# Mutating a minibinder against bacterial ferritin

The starting design is a 77-residue minibinder that lies against bacterial ferritin, an iron-storage protein. Nothing here comes from the bench: both the structures and the effects of mutations are computed.

Target: MLSKHLNEELNNQIMYEFFSAHLYLAMAAKFESLDFAGASNYMKVQAEEEKSHAMKIFDFIAEKGGDIEILGFETPVVKGNDILEIFEETLEHEQWVTKRINLLMDIAQEERDYSVISFLNWFIDEQVEEESNADAIIKKLRLIGDNSNGLYQMDKELATRVFVDDTQE

Starting design: NPLVEALAAMVKSKNLSTDDWFAVYAFVSRYVHRYEDAVEAGDIDDDDDDDDAEVYRGMRSIYRELTRQGLHVFQNQ

Computed backbone of the complex, before any changes:
């Protein structure tokens, strides 16, 4: 049984995860215009991962017998104008999502809802990985600066990312 | 209601830092759900002309707007 408070907050979180997918797709589009096809690939894969995160919450609400509500959102805006700025924006976004997950956990802890607490632990761990991955890329880009060969090699590295659905583990 | 008006002005300003957004959001989210739970339990009467019902409707509107703004808080500075 899912409380109405957790049910509404989890539906809001589904919306935020789908928004994240759209934001990363918008970043991929901007990387295409900047001629960073590898960074575009990286963001396309990230968009698929955020979609899987949304579906993980969707399935959990259904399993708990809660009500699923699919909410809309406005067009995402990508503020960054170069590869470093866009990945800095990525880290800022993931840090915001981490605070959302922590808020959901606070509610679950206050309610002593142990199944929601257990479910949210996956997202706690996932956010550590998301922030770490973005931070590592930012650090490499800062070392590279404007070096064209370094940026070319970084973009080749980003092109190797493939989607793996780890929500099934 | 002065609290509803103050919170609505804060939200309309679109100048909320991330920390302020989360603080206001947590407060408004709890207020709205506690009120709804109390109405469902029959502990309070949800009369449209009641001052408490009017405060609730204001808080519910603020909660909806904050939920929408969460997508853009870091994007709007």
């Amino acid at each position: 049984m899912l409380s109405k408070h957790l049910n509404e907050e989890l539906n809001n979180q589904i919306m935020y995860e789908f928004f994240s997918a759209h934001l990363y797709l918008a970043m991929a589009a901007k990387f295409e215009s900047l001629d960073f096809a590898g960074a575009s690939n990286y963001m396309k894969v990230q968009a698929e991962e955020e979609k899987s995160h949304a579906m993980k919450i969707f399935d959990f609400i259904a399993e708990k017998g809660g009500d699923i509500e699919i909410l809309g959102f406005e067009t995402p805006v990508v503020k960054g104008n170069d590869i470093l700025e866009i990945f800095e924006e990525t880290l800022e976004h993931e840090q915001w999502v981490t605070k959302r997950i922590n808020l959901l956990m606070d509610i679950a802890q206050e309610e002593r809802d142990y199944s929601v607490i257990s479910f949210l632990n996956w997202f706690i761990d996932e956010q550590v990985e998301e922030e770490s991955n973005a931070d590592a890329i930012i650090k490499k880009l800062r070392l590279i600066g404007d070096n064209s060969n370094g940026l070319y090699q970084m973009d080749k590295e980003l092109a190797t990312r493939v989607f793996v659905d780890d929500t099934q583990e | 209601n002065p609290l509803v008006e103050a919170l609505a002005a804060m939200v309309k300003s679109k100048n909320l830092s991330t920390d302020d957004w989360f603080a206001v959001y947590a407060f408004v989210s709890r207020y709205v759900h506690r009120y709804e739970d109390a109405v469902e339990a029959g502990d309070i009467d949800d009369d449209d002309d009641d001052d408490d019902a009017e405060v609730y409707r204001g808080m519910r509107s603020i909660y909806r707007e904050l939920t929408r703004q969460g997508l853009h808080v870091f994007q709007n500075q």

Binder helix 2 lies along target W96, K99, R100 and L103 and extends toward H5 and E8. Helix 3 crosses target N12, Y16 and F19 and ends beside a loop. Residues belong to the binder unless labelled as target.

## 1. H33N and G70W

H33 rests on target H5 and E8 and hydrogen-bonds to the latter, while G70 only grazes target Y16 and W96. Predicted affinity is much lower. W70 reaches target Y16, F19, H93 and W96, but N33 holds only target H5, and S29 loses its hydrogen bonds. The added bulk may displace neighbouring contacts.

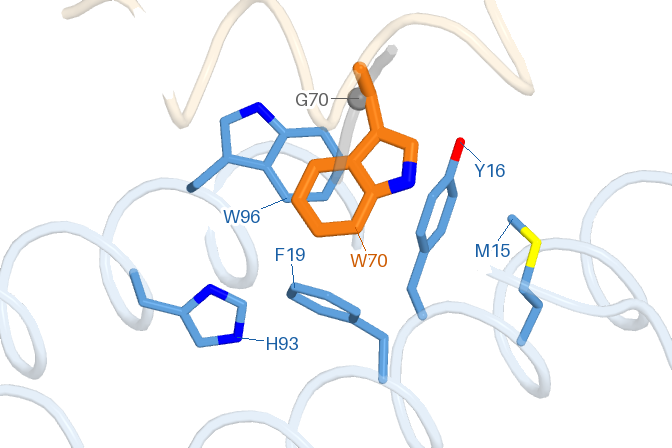
G70W near target Y16, F19, H93 and W96, with the old side chain gray, the new one orange and target residues blue. Here and below, any dashes link polar atoms that lie close in one sampled model; the text goes by what most predictions agree on, which may be fewer bonds.

## 2. F22Q and G70L

F22 sits against target W96, K99, R100 and L103, and G70 makes little contact. This variant is expected to be a much weaker binder. It has no reliable modelled placement, so contacts cannot explain the result.

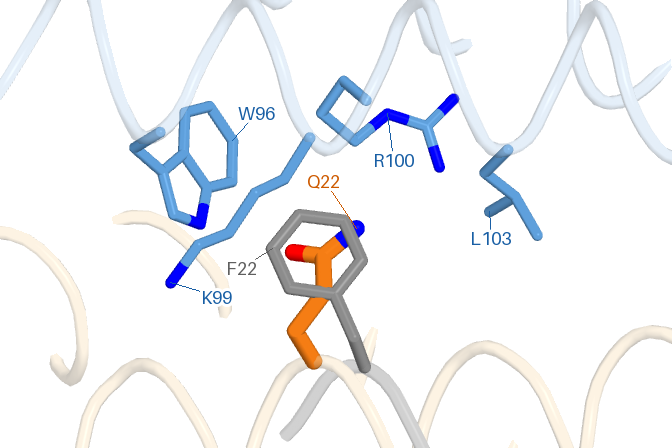
F22Q with target W96, K99, R100 and L103.

## 3. F22T and Y63D

Besides F22, this variant replaces Y63, which lies on target E8 and hydrogen-bonds to target E9 and N12. Predicted affinity falls sharply. The placement is again uncertain, though an aspartate beside target glutamates would plausibly be repelled.

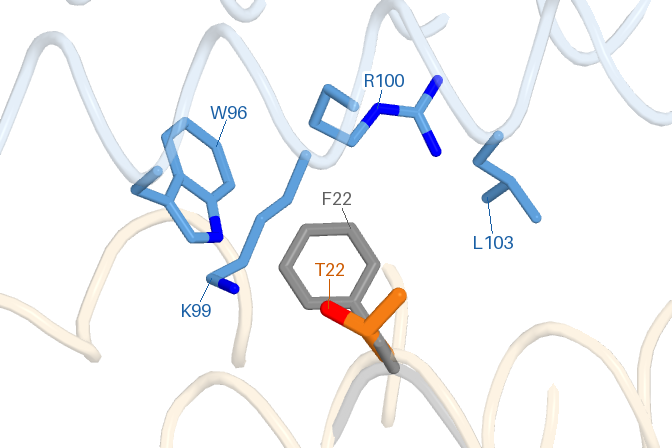
F22T with target W96, K99, R100 and L103.

## 4. F22Q and L71F

F22 changes along with L71, which rests on target Y16 and F19. A far weaker binder is predicted. F71 keeps those partners and adds target F73, but Q22 touches only target K99. Polar glutamine probably suits this greasy patch poorly.

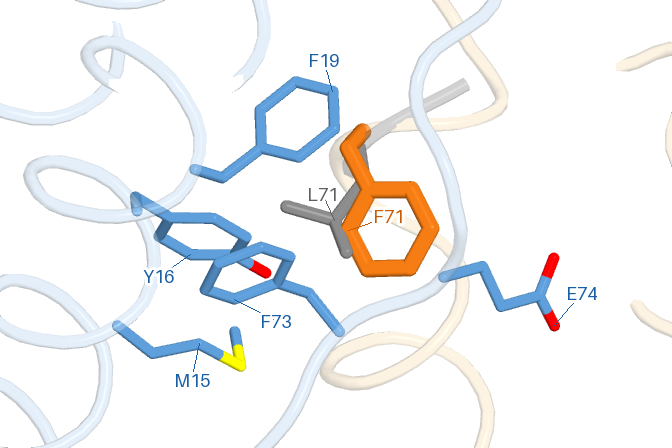
L71F near target Y16, F19 and F73.

## 5. F22I and R68Q

F22 is replaced together with R68, the salt-bridge partner of target E74. Predicted affinity is essentially unchanged, and the starting design stays. I22 touches only target K99, Q68 hydrogen-bonds to the backbone of target G72, and V73 gains target W96. Isoleucine may be an adequate hydrophobic substitute, or the other changes may compensate.

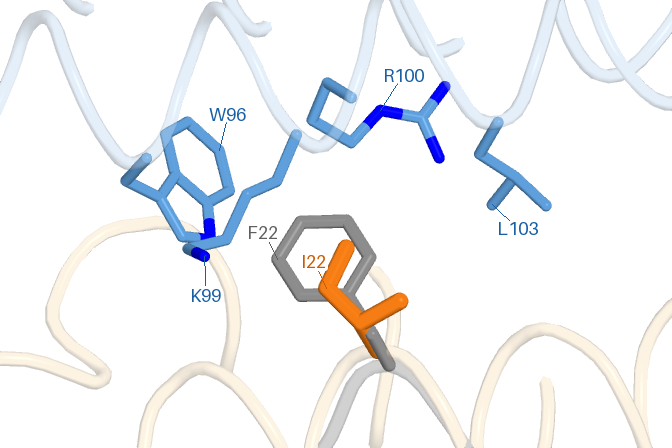
F22I with target W96, K99, R100 and L103.

## 6. D19E and F22L

D19 forms a salt bridge with target K99, which F22 also touches. The pair gives a much lower predicted affinity. E19 finds no lasting partner despite keeping the charge, and L22 retains only target W96 and K99. Side-chain length and shape seem to matter here.

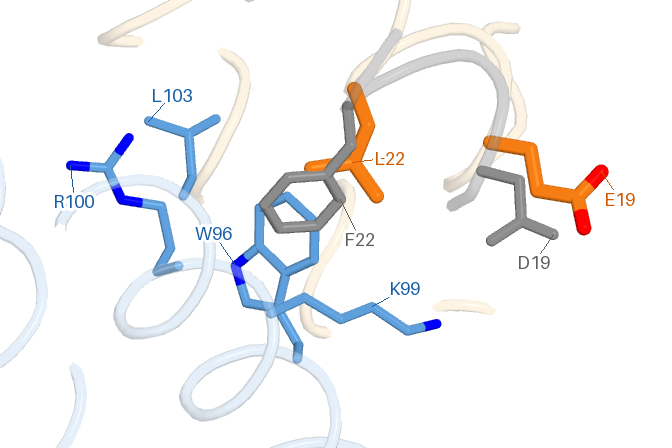
D19E and F22L near target W96, K99, R100 and L103.

## 7. F22T and R30N

F22 changes alongside R30, which pairs with target E110. The expected result is a much weaker binder. T22 scarcely reaches target K99 and L103, and N30 makes no stable contact. Since R34 takes over the salt bridge, lost packing at 22 is the likelier cause.

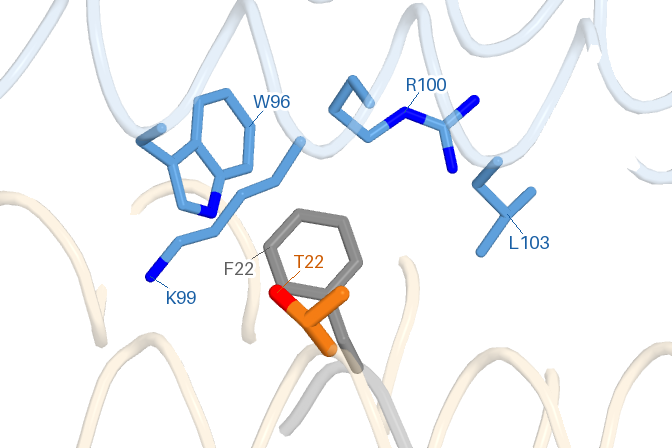
F22T with target W96, K99, R100 and L103.

## 8. Y25F and E40L

Y25 hydrogen-bonds to target E9, N12 and R100 and leans on target L103, while E40 pairs with target K4. Predicted affinity drops steeply. F25 still touches target E9 and L103, and L40 meets target K4, but their polar bonds are gone. Packing alone apparently cannot replace them.

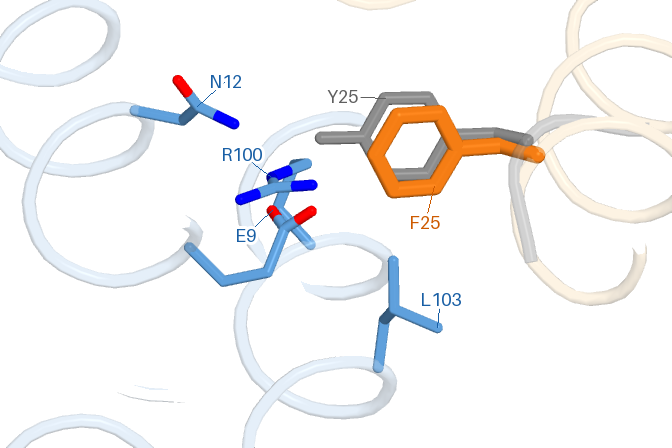
Y25F among target E9, N12, R100 and L103.

## 9. T67V and L71W

T67 touches target N12 and bonds through its backbone to target Y16, and L71 lies on target Y16 and F19. Predicted affinity is higher, making this the best design so far, and both mutations carry forward. V67 preserves threonine's contacts, while W71 spans target F19, L23, E92, H93 and W96. Broader coverage of this aromatic patch probably helps, although neither mutation is tested alone.

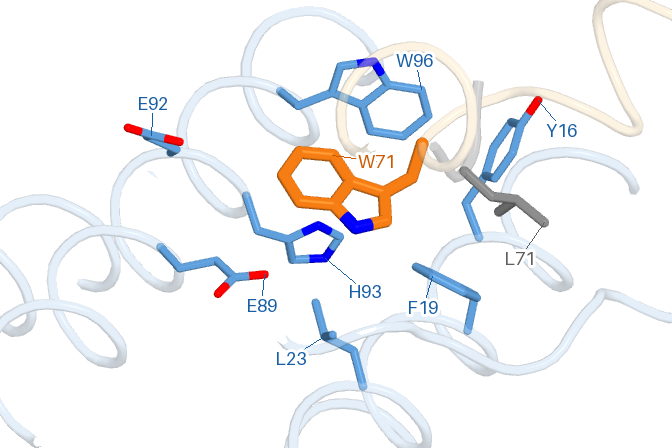
L71W near target F19, L23, E92, H93 and W96.

## 10. F22L and Y25F

F22 and Y25 share target R100 and L103, and Y25 adds its hydrogen bonds. Compared with variant 9, this is expected to be a far weaker binder. L22 keeps only target K99, and F25 lacks the bonding hydroxyl, which likely loosens helix 2.

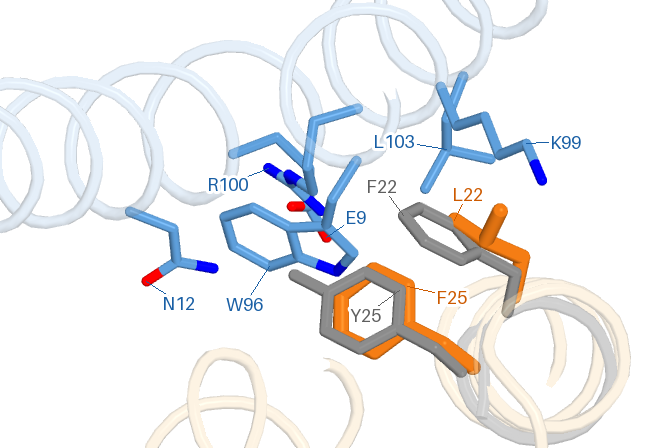
F22L and Y25F near target E9, N12, W96, K99, R100 and L103.

## 11. E40L and R60W

E40 and R60 form salt bridges with target K4 and E8, respectively. Predicted affinity is lower. L40 merely rests against target K4, and W60 has no consistent partner. These charged target residues seem to prefer opposite charges to hydrophobic groups.

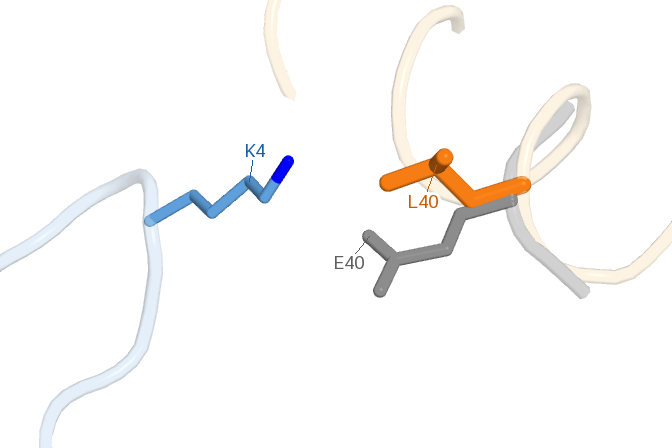
E40L beside target K4.

## 12. F22L and R60Y

This variant alters F22, on the target W96 patch, and R60, paired with target E8. A much weaker binder is expected. Y60 hydrogen-bonds to target E8, L22 holds only target K99, and E40 loses its salt bridge. Leucine at 22 is a shared suspect with variants 6 and 10, though never isolated.

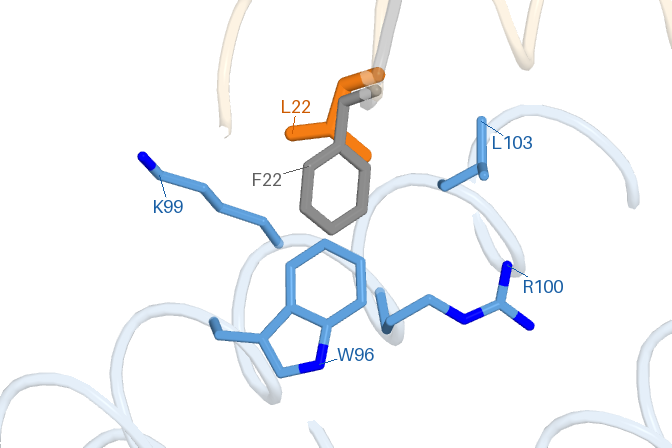
F22L with target W96, K99, R100 and L103.

## 13. E40Q and G70Y

E40 pairs with target K4, and G70 has no side chain to offer target Y16 or W96. Predicted affinity goes down. Q40 keeps a hydrogen bond to target K4, and Y70 covers target M15, Y16, F19, F73 and W96. However, W71 leaves target E92, H93 and W96, suggesting that the rings compete for space.

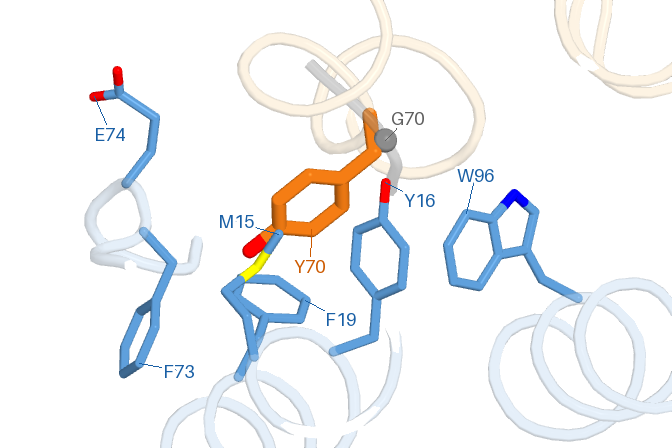
G70Y near target M15, Y16, F19, F73 and W96.

## 14. V67Y and R68K

V67 contacts target N12 and Y16, and R68 pairs with target E74. This is predicted to be a weaker binder. Y67 adds target M15 and L71, but K68 loses the salt bridge and W71 slips off target E92 and H93. Variant 5 tolerates losing that bridge, so crowding by tyrosine may contribute.

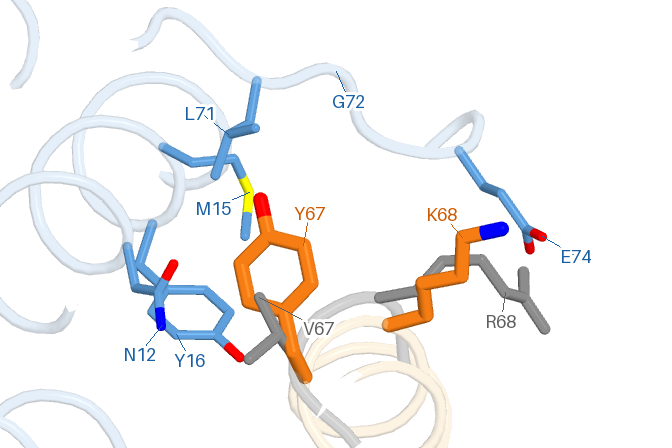
V67Y and R68K near target N12, M15, Y16, L71 and E74.

## 15. H33F and W71I

H33 contacts target H5 and E8, with a hydrogen bond to E8, and W71 stretches from target F19 to W96. Predicted affinity is higher than for variant 9, and both mutations are kept. F33 lies across target K4, H5 and E8, while I71 settles on target Y16, F19 and E74. V73 gains target W96 and F74 gains target L23. The smaller isoleucine may let these neighbours move in, but the gain could also come from F33.

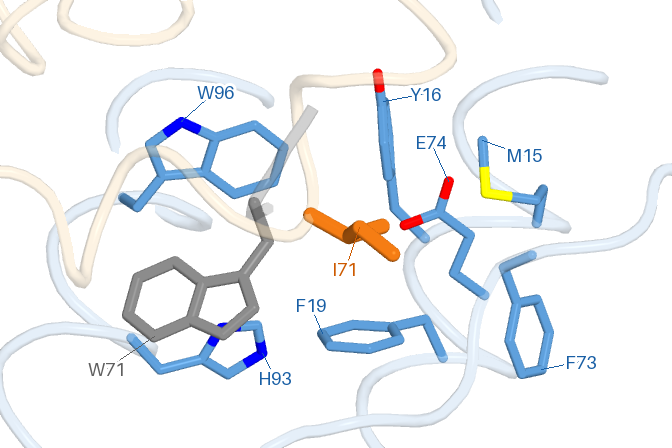
W71I near target Y16, F19, E74, H93 and W96.

## What this target wants

The overall best is variant 15, which carries H33F, T67V and L71I and has a much higher predicted affinity than the start.

Final design: NPLVEALAAMVKSKNLSTDDWFAVYAFVSRYVFRYEDAVEAGDIDDDDDDDDAEVYRGMRSIYRELVRQGIHVFQNQ

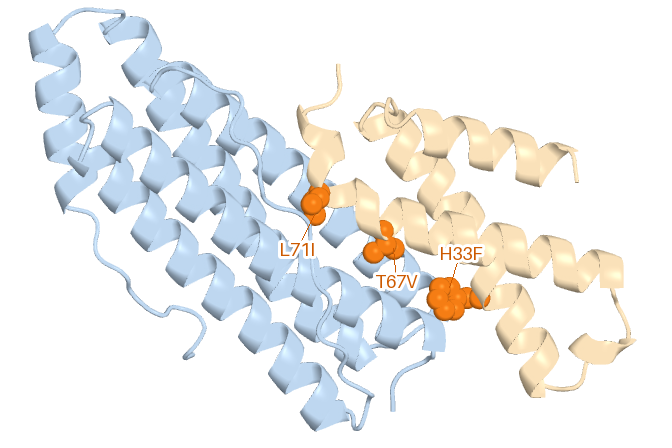
The final complex, with the target pale blue, the binder pale orange and side chains that differ from the start as orange spheres.

On helix 2, the predictions favor phenylalanine at 22 against target W96, K99, R100 and L103, with isoleucine possibly tolerated. They favor tyrosine at 25, whose hydroxyl can bond to target E9, N12 and R100, and phenylalanine at 33 across target K4, H5 and E8.

On helix 3, the preferred design has Y63 bonding to target E9 and N12, compact V67, and hydrophobic I71, V73 and F74 covering the patch around target Y16, F19, L23 and W96. Salt bridges line the edges, joining D19 to target K99, R30 and R34 to target E110, R60 to target E8, and R68 to target E74.

The predictions argue against glutamine, threonine or leucine at 22, losing the Y25 hydroxyl, aspartate at 63, bulky residues at 67 or 70, and replacing the charges at 40 and 60. Because mutations always come in pairs here, each single-position preference remains an inference.